Scientist: The target is a BD-FAE-like domain-containing protein from Chitinophagaceae.

Target sequence: MNFTAFTFLIVLSYFSTITSCNKGNKAGETKDSAVAKLDMKNVSYGTDTAQKLDFYLPAARDTTNTKAILFIHGGSWVGGDKSEFNDAIAAIHAKLPDYAIFNMNYRLVNKSARGLTDQMSDIKSALNFIDSHADEYKINANKICLIGASAGAHLALLHAYKNNNEGKIKAVVDLFGPTDLKDLYSNHPVPQQVRYVLTSLLGKSLASGASIYQQASPVNFVSAQTVPTCIFHGTNDIIVPIAQSNALKAKLLANNVKVQMTSYASEGHGWYGKNLADTYSKTVEFIKENVH

Starting minibinder: MKNLTEEEFFKLFQKVLKAMEEENQEIDSEVKKKLKKVLDSLPEEERKKLIKKILEKIAEDNPKLKEKFKKFKGFDGEKLIYFLLFYPR

This is the structural model for those sequences.
Amino acid sequence: MNFTAFTFLIVLSYFSTITSCNKGNKAGETKDSAVAKLDMKNVSYGTDTAQKLDFYLPAARDTTNTKAILFIHGGSWVGGDKSEFNDAIAAIHAKLPDYAIFNMNYRLVNKSARGLTDQMSDIKSALNFIDSHADEYKINANKICLIGASAGAHLALLHAYKNNNEGKIKAVVDLFGPTDLKDLYSNHPVPQQVRYVLTSLLGKSLASGASIYQQASPVNFVSAQTVPTCIFHGTNDIIVPIAQSNALKAKLLANNVKVQMTSYASEGHGWYGKNLADTYSKTVEFIKENVH
Amino acid sequence: MKNLTEEEFFKLFQKVLKAMEEENQEIDSEVKKKLKKVLDSLPEEERKKLIKKILEKIAEDNPKLKEKFKKFKGFDGEKLIYFLLFYPR
């Protein structure tokens, strides 16, 4: 059992059934009824072995109507894998069959060699990959929803709020993400571990790098132009306190940004069962209402 | 390892907990790596039992954590323990 990533769902098993008819369909084929679905795994979007994504393109797609979702996994920025979203992708894609799905890995924190800047560059590179292949893949790369969990939600929020200059990101789904890294550093109930993680991610302590912590906190980049945001959080989350999401919601409301937040009583850092089904249902409805 | 007794595991884990409470103590990353390797090597049912004992030790003198731990569902306890051990240096 691999626990290097504390993620939305833990059941790490190969259910391996989505593989399949990888026929090598090329972008640029005609748009007649012969446009077949195309599922690919471990496609490179950069030169590092971690710069891989999976994608699932629907049949009968086109560059005008086929919108996209990009999944960004969690794991405290130092771990995790895109396979952690496999069950969520299956559940959500069944209810959004007309969407293109992308599911990325990114370079993980590695002491002094890699940090947040590299991960944000990887988000940009994955989006550039999607954009540069939009005609070939027959998708609309100007209508993208980001979905992230934990550290991946932090990256998704930070990109969408700070780096969405071309307006291609239309909405963000935030699964229990940290939003204010200064507050997380200062007030977390497990301060030594959290401070070690954040110092590794940002290269500095809060005392020596307050500006870097501010620049890494999505809550500081909310404006009236910030995209609609859907938040899910367990009230008993010790790893990312729900106060992180409460602060983001308050900031979004204060700026008249559309925000939807669901809190699950007694749930922690991820959940199963009825509450997970509710998460999927609300995610699907939010995407339908806000990605246009 | 593989060859740590439960008593040896808890002695090492108590060192980690004590270092976390005492702000001037460094947390030994090699100890954390060793504890994580032991947890990773256990079958799921044995790991769950050990995680439960670890949580009980953490909560012995902390009523607020004890109440939060009572509300843990599924893999919440495992997630917390692995978060505490996830970053050996």

Colleague: Every structure and outcome here is computed, and none has experimental confirmation.

Scientist: With the starting binder as the template, say whether tyrosine in place of Met20 and phenylalanine in place of Arg47 raise binding. The old residues just graze target Gln192 and Phe3, respectively.

Colleague: They don't; they lower predicted binding. The variant can't be placed reliably on the target, so the fault could lie with either new ring.

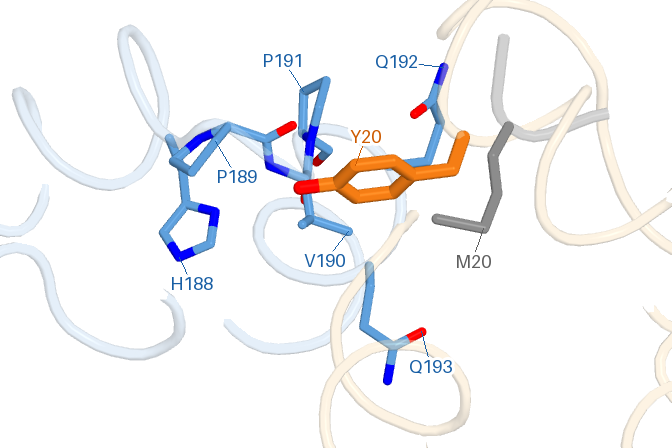
Tyrosine in place of Met20, overlaid on the template pose near target Gln192, with the old side chain gray, the new one orange and target residues blue. Each close-up shows one of several predicted models, with close polar atoms joined by dashes; the description keeps to bonds found in a majority of the models.

Scientist: Tell me whether aspartate in place of Glu21, which brushes target Gln192, and proline in place of Arg47, near target Phe3, affect binding.

Colleague: They seem to: modelled binding weakens, with no dependable pose. Proline lacks a backbone amide hydrogen and may disrupt the binder's third helix.

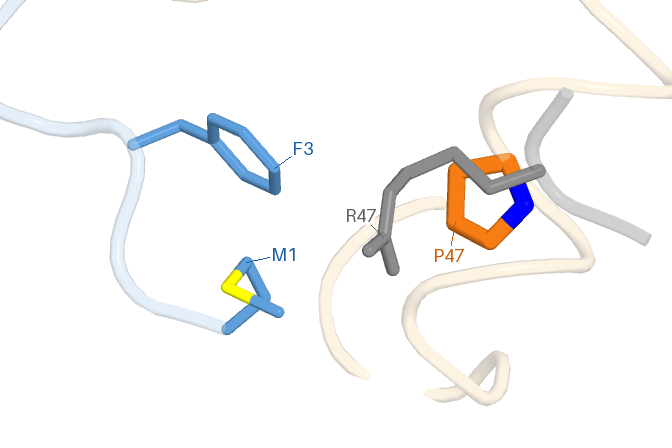
Proline in place of Arg47, overlaid near target Met1 and Phe3.

Scientist: In the binder's fifth helix, Lys79 hydrogen-bonds to the target's His269 backbone, and Tyr82 rests against target Phe3 and Phe6. How does leucine in place of Lys79, with isoleucine in place of Tyr82, stack up against the template?

Colleague: Behind it in predicted binding. The pose is uncertain, but leucine's side chain can't donate that bond and isoleucine has no aromatic face, so either could matter.

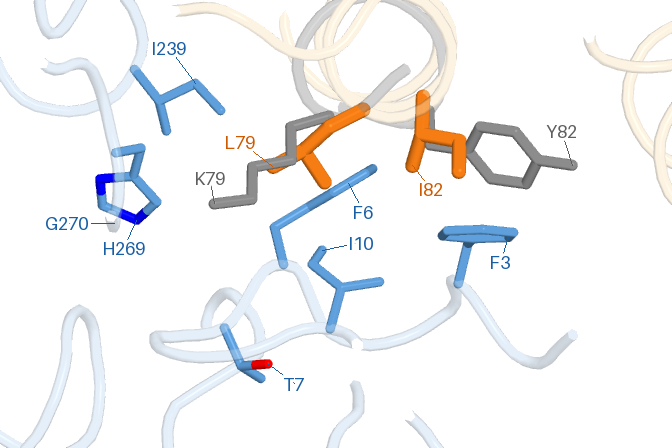
Leucine in place of Lys79 and isoleucine in place of Tyr82, overlaid near target Phe3, Phe6 and His269.

Scientist: Is binding preserved with tryptophan in place of Lys79, the partner of target His269, and asparagine in place of Leu84, which contacts target Val190?

Colleague: No, it's predicted to fall, and the placement is unresolved. Tryptophan may fit poorly where slender lysine reaches, while polar asparagine is an unlikely match for valine.

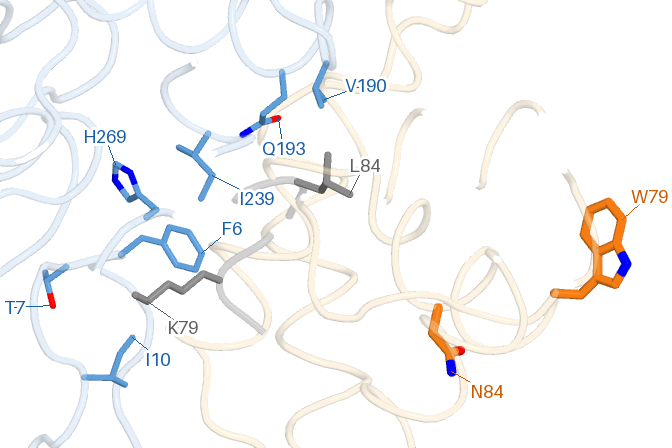
Tryptophan in place of Lys79 and asparagine in place of Leu84, overlaid near target Val190 and His269.

Scientist: Evaluate the effect on affinity of tyrosine in place of Phe75 and serine in place of Leu84. The loop phenylalanine meets target Phe3, Ile10 and Tyr272, and the leucine meets target Val190.

Colleague: Computed affinity decreases, without a trustworthy pose. Again a polar residue replaces the leucine, so lost hydrophobic contact is plausible, though tyrosine's hydroxyl could also contribute.

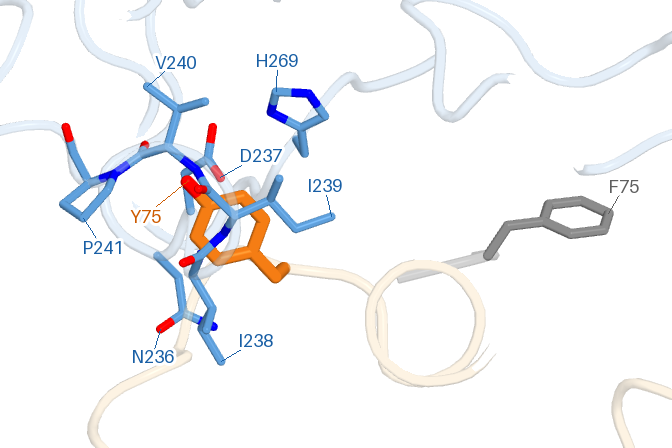
Tyrosine in place of Phe75, overlaid near target Ile238 and His269.

Scientist: Binder Lys68 leans on target Ile238, while Lys79 bonds to target His269. Do tyrosine in place of Lys68 and isoleucine in place of Lys79 weaken or strengthen binding?

Colleague: They weaken it in the prediction. The new contacts are unclear, but isoleucine can't supply lysine's hydrogen bond, which may be part of the cost.

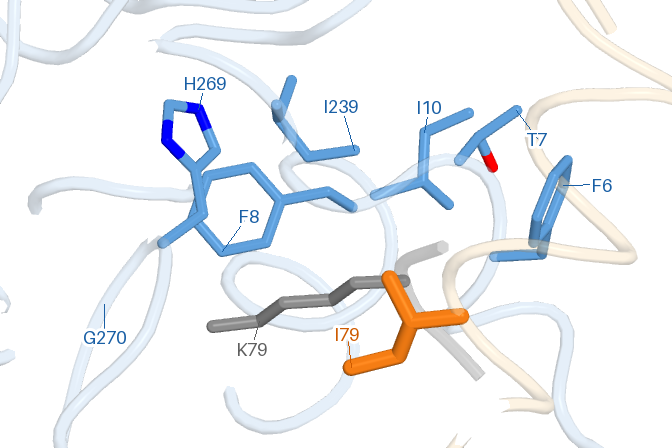
Isoleucine in place of Lys79, with target Ile239, His269 and Gly270.

Scientist: Say whether phenylalanine in place of Tyr87 and asparagine in place of Arg89 raise binding. Both old residues sit in the binder's tail against target Tyr196, and the tyrosine also meets target Val78, Gln193 and Val197.

Colleague: They don't; expected binding drops, and no clear arrangement emerges. Removing the hydroxyl or shortening the last side chain might loosen the tail.

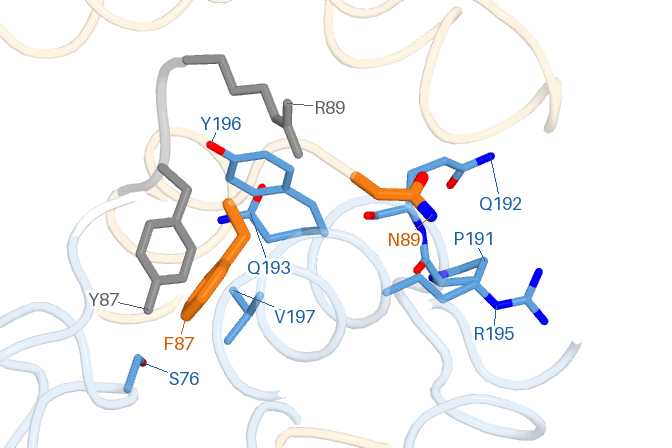
Phenylalanine in place of Tyr87 and asparagine in place of Arg89, overlaid near target Gln193 and Tyr196.

Scientist: Tell me whether lysine in place of Arg47, which skims target Phe3, and histidine in place of Lys79, which bonds to target His269, affect binding.

Colleague: They seem to: predicted binding weakens, and the geometry is uncertain. The first mutation keeps its charge, so I suspect the shorter, mostly neutral histidine, but the pair doesn't separate them.

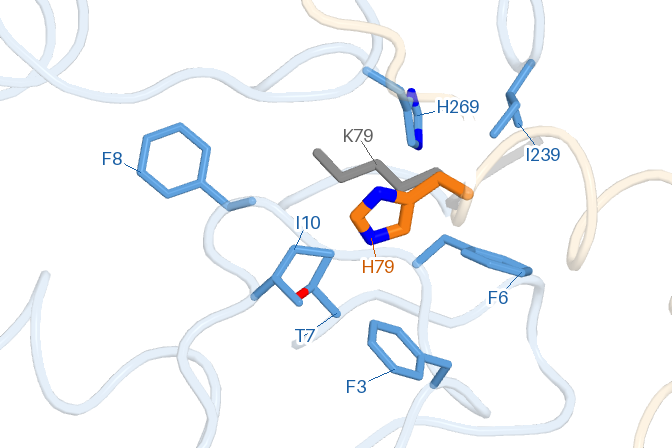
Histidine in place of Lys79, overlaid near target Ile239 and His269.

Scientist: How does serine in place of Phe86, with aspartate in place of Arg89, stack up against the template? The old residues lie against target Phe6 and Tyr196, respectively.

Colleague: Far ahead in predicted binding, so this becomes the template. The backbone of binder Ser86 hydrogen-bonds to target Gln193, and binder Asp89 forms a backbone-to-backbone bond with target Lys111. The pose shifts: binder Phe72 gains target Pro189 and Asp237, and the binder's Lys73 backbone bonds to target Asn236. Binder Lys68, Tyr82 and Tyr87 lose target Ile238, Phe6 and Val78, respectively. Smaller polar side chains may let the tail's backbone approach the target, though neither mutation can take sole credit.

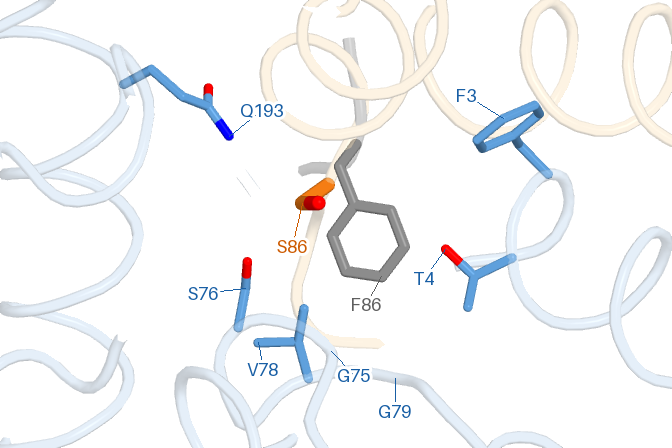
Serine in place of Phe86, with target Val78 and Gln193.

Scientist: Is binding preserved with tyrosine in place of Glu30 and asparagine in place of Phe75? The glutamate, in the second helix, has no stable target contact, and the phenylalanine now sits against target Ile238.

Colleague: Preserved and improved, by prediction, and both mutations carry forward. Neither new residue holds a steady contact. Binder Lys68 regains target Ile238 as binder Phe69 loses it, and binder Phe72 leaves target Pro189 and Asp237. These contacts don't readily explain the gain.

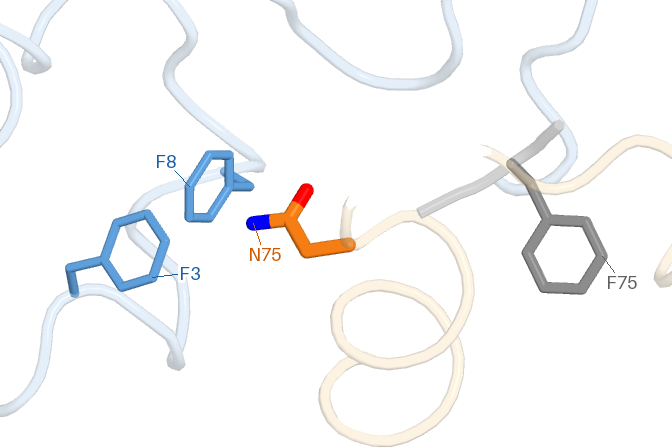
Asparagine in place of Phe75, with the earlier binder overlaid on the new pose near target Phe3 and Phe8.

Scientist: Evaluate phenylalanine in place of Leu65 with arginine in place of Lys79. The leucine, in the fourth helix, brushes target Pro189, Val190 and Ile238. The lysine lies along target His269 and bonds to its backbone and that of Gly270.

Colleague: Modelled affinity decreases. Arginine keeps those bonds and adds others to target Tyr272 and the target's Phe3 backbone, while binder Tyr87 gains target Tyr196. However, binder Phe65 finds no steady partner, and binder Lys68 loses target Pro189. Disturbing the fourth helix might outweigh the added bonds, or arginine may simply fit less well.

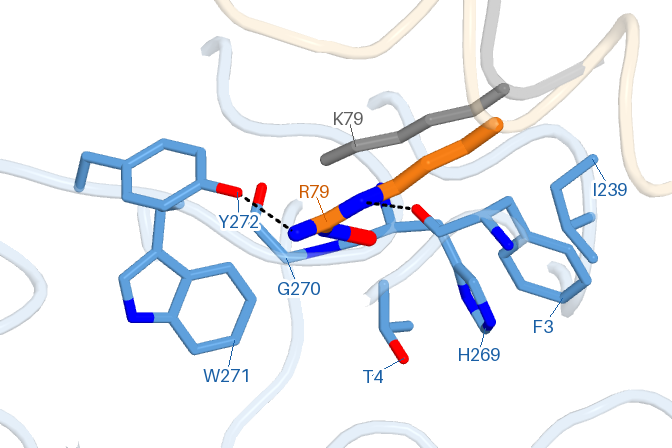
Arginine in place of Lys79, with target Phe3, His269, Gly270 and Tyr272.

Scientist: Do glutamate in place of Tyr30 and arginine in place of Lys73 weaken or strengthen binding? The tyrosine has no lasting target contact, and the loop lysine rests on target Ser266.

Colleague: They strengthen predicted binding, giving a new template. The restored Glu30 still has no steady partner, and binder Arg73 only grazes target Ser266, so the contacts leave the improvement unexplained.

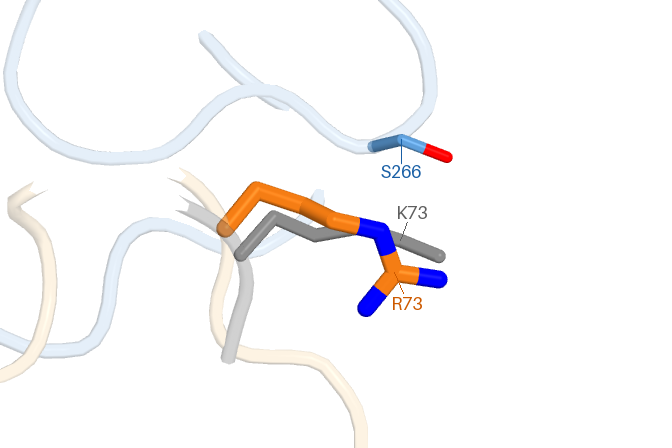
Arginine in place of Lys73, with target Ser266.

Scientist: Say whether methionine in place of Phe72 and tyrosine in place of Asp76 raise binding. The loop phenylalanine presses against target Ile238, and the aspartate, in the fifth helix, lightly meets target Gly268 and His269.

Colleague: They don't; computed binding falls sharply. Binder Tyr76 bonds to the target's Ile238 backbone and contacts target Ile238, Ile239, Gly268 and His269, while binder Asn75 gains target Tyr272. But Met72 holds no stable contact, and binder Lys68 and Lys71 lose target Pro189 and Asn236, respectively. Removing one ring or inserting the other may dislodge that stretch of the binder.

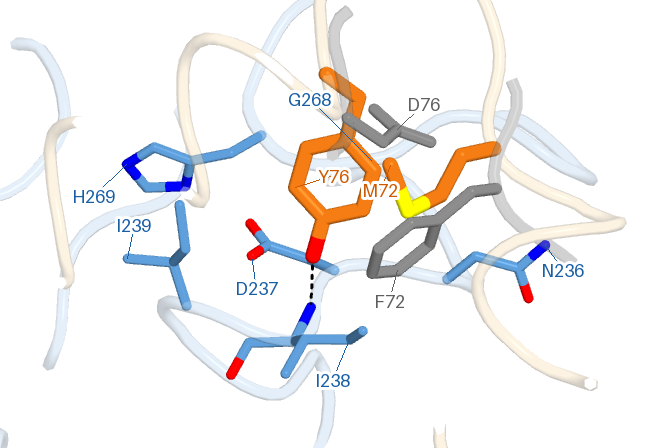
Tyrosine in place of Asp76 and methionine in place of Phe72, with target Ile238, Gly268 and His269.

Scientist: Tell me whether tyrosine in place of Ala19 and threonine in place of Pro88 affect binding. The alanine, in the first helix, just reaches target Gln192. The proline nestles among target Val78, Val109, Asn110, Tyr196 and Ser200.

Colleague: They don't appear to: predicted binding is about level, and the template stays. Binder Tyr19 contacts target Gln192 and Gln193, bonding to the former's backbone. Binder Thr88 keeps both valines and hydrogen-bonds to target Tyr196, but drops target Asn110 and Ser200. Binder Ser29 also loses its bond to target Lys111, so gains and losses may cancel.

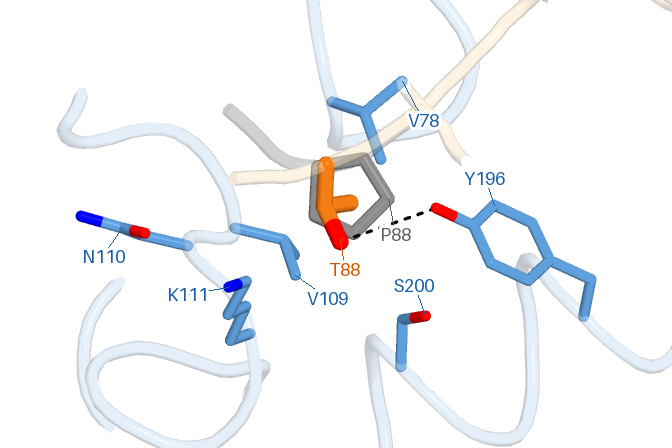
Threonine in place of Pro88, with target Val78, Val109 and Tyr196.

Scientist: How does valine in place of Lys79, with arginine in place of Tyr87, compare with the template? The lysine still bonds to the target's His269 backbone, and the tyrosine now only skims target Val78 and Tyr196.

Colleague: It falls behind in modelled binding. Valine contacts target Ile239 and His269, and arginine lies against target Tyr196. That packing may not repay the lost hydrogen bond, although losing tyrosine could matter too.

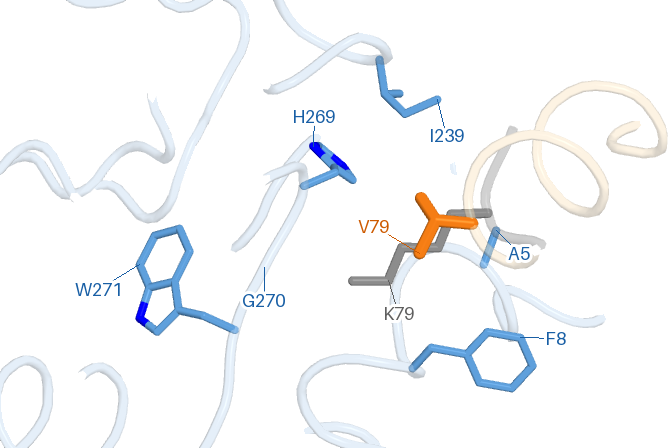
Valine in place of Lys79, with target Ile239 and His269.

Scientist: Is binding preserved with tryptophan in place of both Ser29 and Asn75? The serine, in the second helix, hydrogen-bonds to target Lys111, and the asparagine brushes target Tyr272.

Colleague: No, it's predicted to be greatly reduced, with no reliable placement. Serine's hydroxyl is gone, and either bulky ring might crowd the interface.

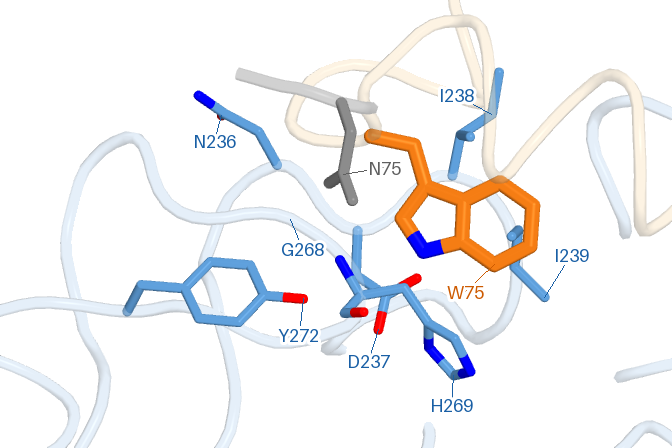
Tryptophan in place of Asn75, overlaid near target Ile238 and Tyr272.

Scientist: Evaluate glutamine in place of Leu65 with phenylalanine in place of Tyr87. The leucine now rests on target Pro189, and the tyrosine lightly contacts target Val78 and Tyr196.

Colleague: Expected affinity decreases steeply, and the pose is unresolved. Glutamine may spoil a hydrophobic contact, or tyrosine's hydroxyl may matter more than its light contacts suggest.

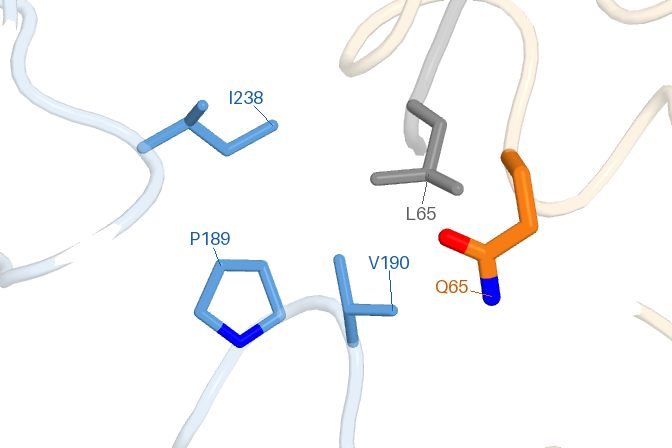
Glutamine in place of Leu65, overlaid near target Pro189, Val190 and Ile238.

Scientist: Which design ranks best overall?

Colleague: The current template, far ahead of the start in predicted binding. It carries arginine in place of Lys73, asparagine in place of Phe75, serine in place of Phe86 and aspartate in place of Arg89.

Its sequence: MKNLTEEEFFKLFQKVLKAMEEENQEIDSEVKKKLKKVLDSLPEEERKKLIKKILEKIAEDNPKLKEKFKKFRGNDGEKLIYFLLSYPD

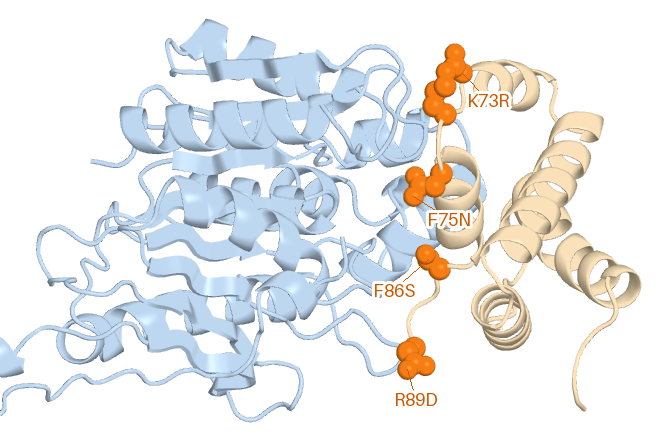
The whole final complex, with the target pale blue, the binder pale orange and side chains that differ from the start as orange spheres.

Scientist: What does this target want from a binder?

Colleague: The predictions favor hydrophobic contact around target Pro189 and Ile238, supplied by binder Leu65, Phe72, Leu80 and the long side chain of Lys68. Nearby, they favor lysine at binder position 79, bonding to the target's His269 backbone. Every variant replacing it ranks lower, even with arginine.

Target Gln193 takes hydrogen bonds from binder Lys32 and the backbones of Phe83 and Ser86, while Phe83 also contacts target Val194 and Ile239. Binder Glu23 forms a salt bridge with target Arg195, and binder Ser29 bonds to target Lys111. In the binder's tail, the predictions favor small polar residues at 86 and 89 together, tyrosine at 87, and proline or perhaps threonine at 88, against target Val78 and Val109.

They disfavor variants with large rings at binder position 75, polar residues at 65 or 84, or methionine at 72 alongside tyrosine at 76. Because the mutations come in pairs, each single-position preference is an inference. Extra contacts at one position are no guarantee of better predicted binding when others are lost nearby.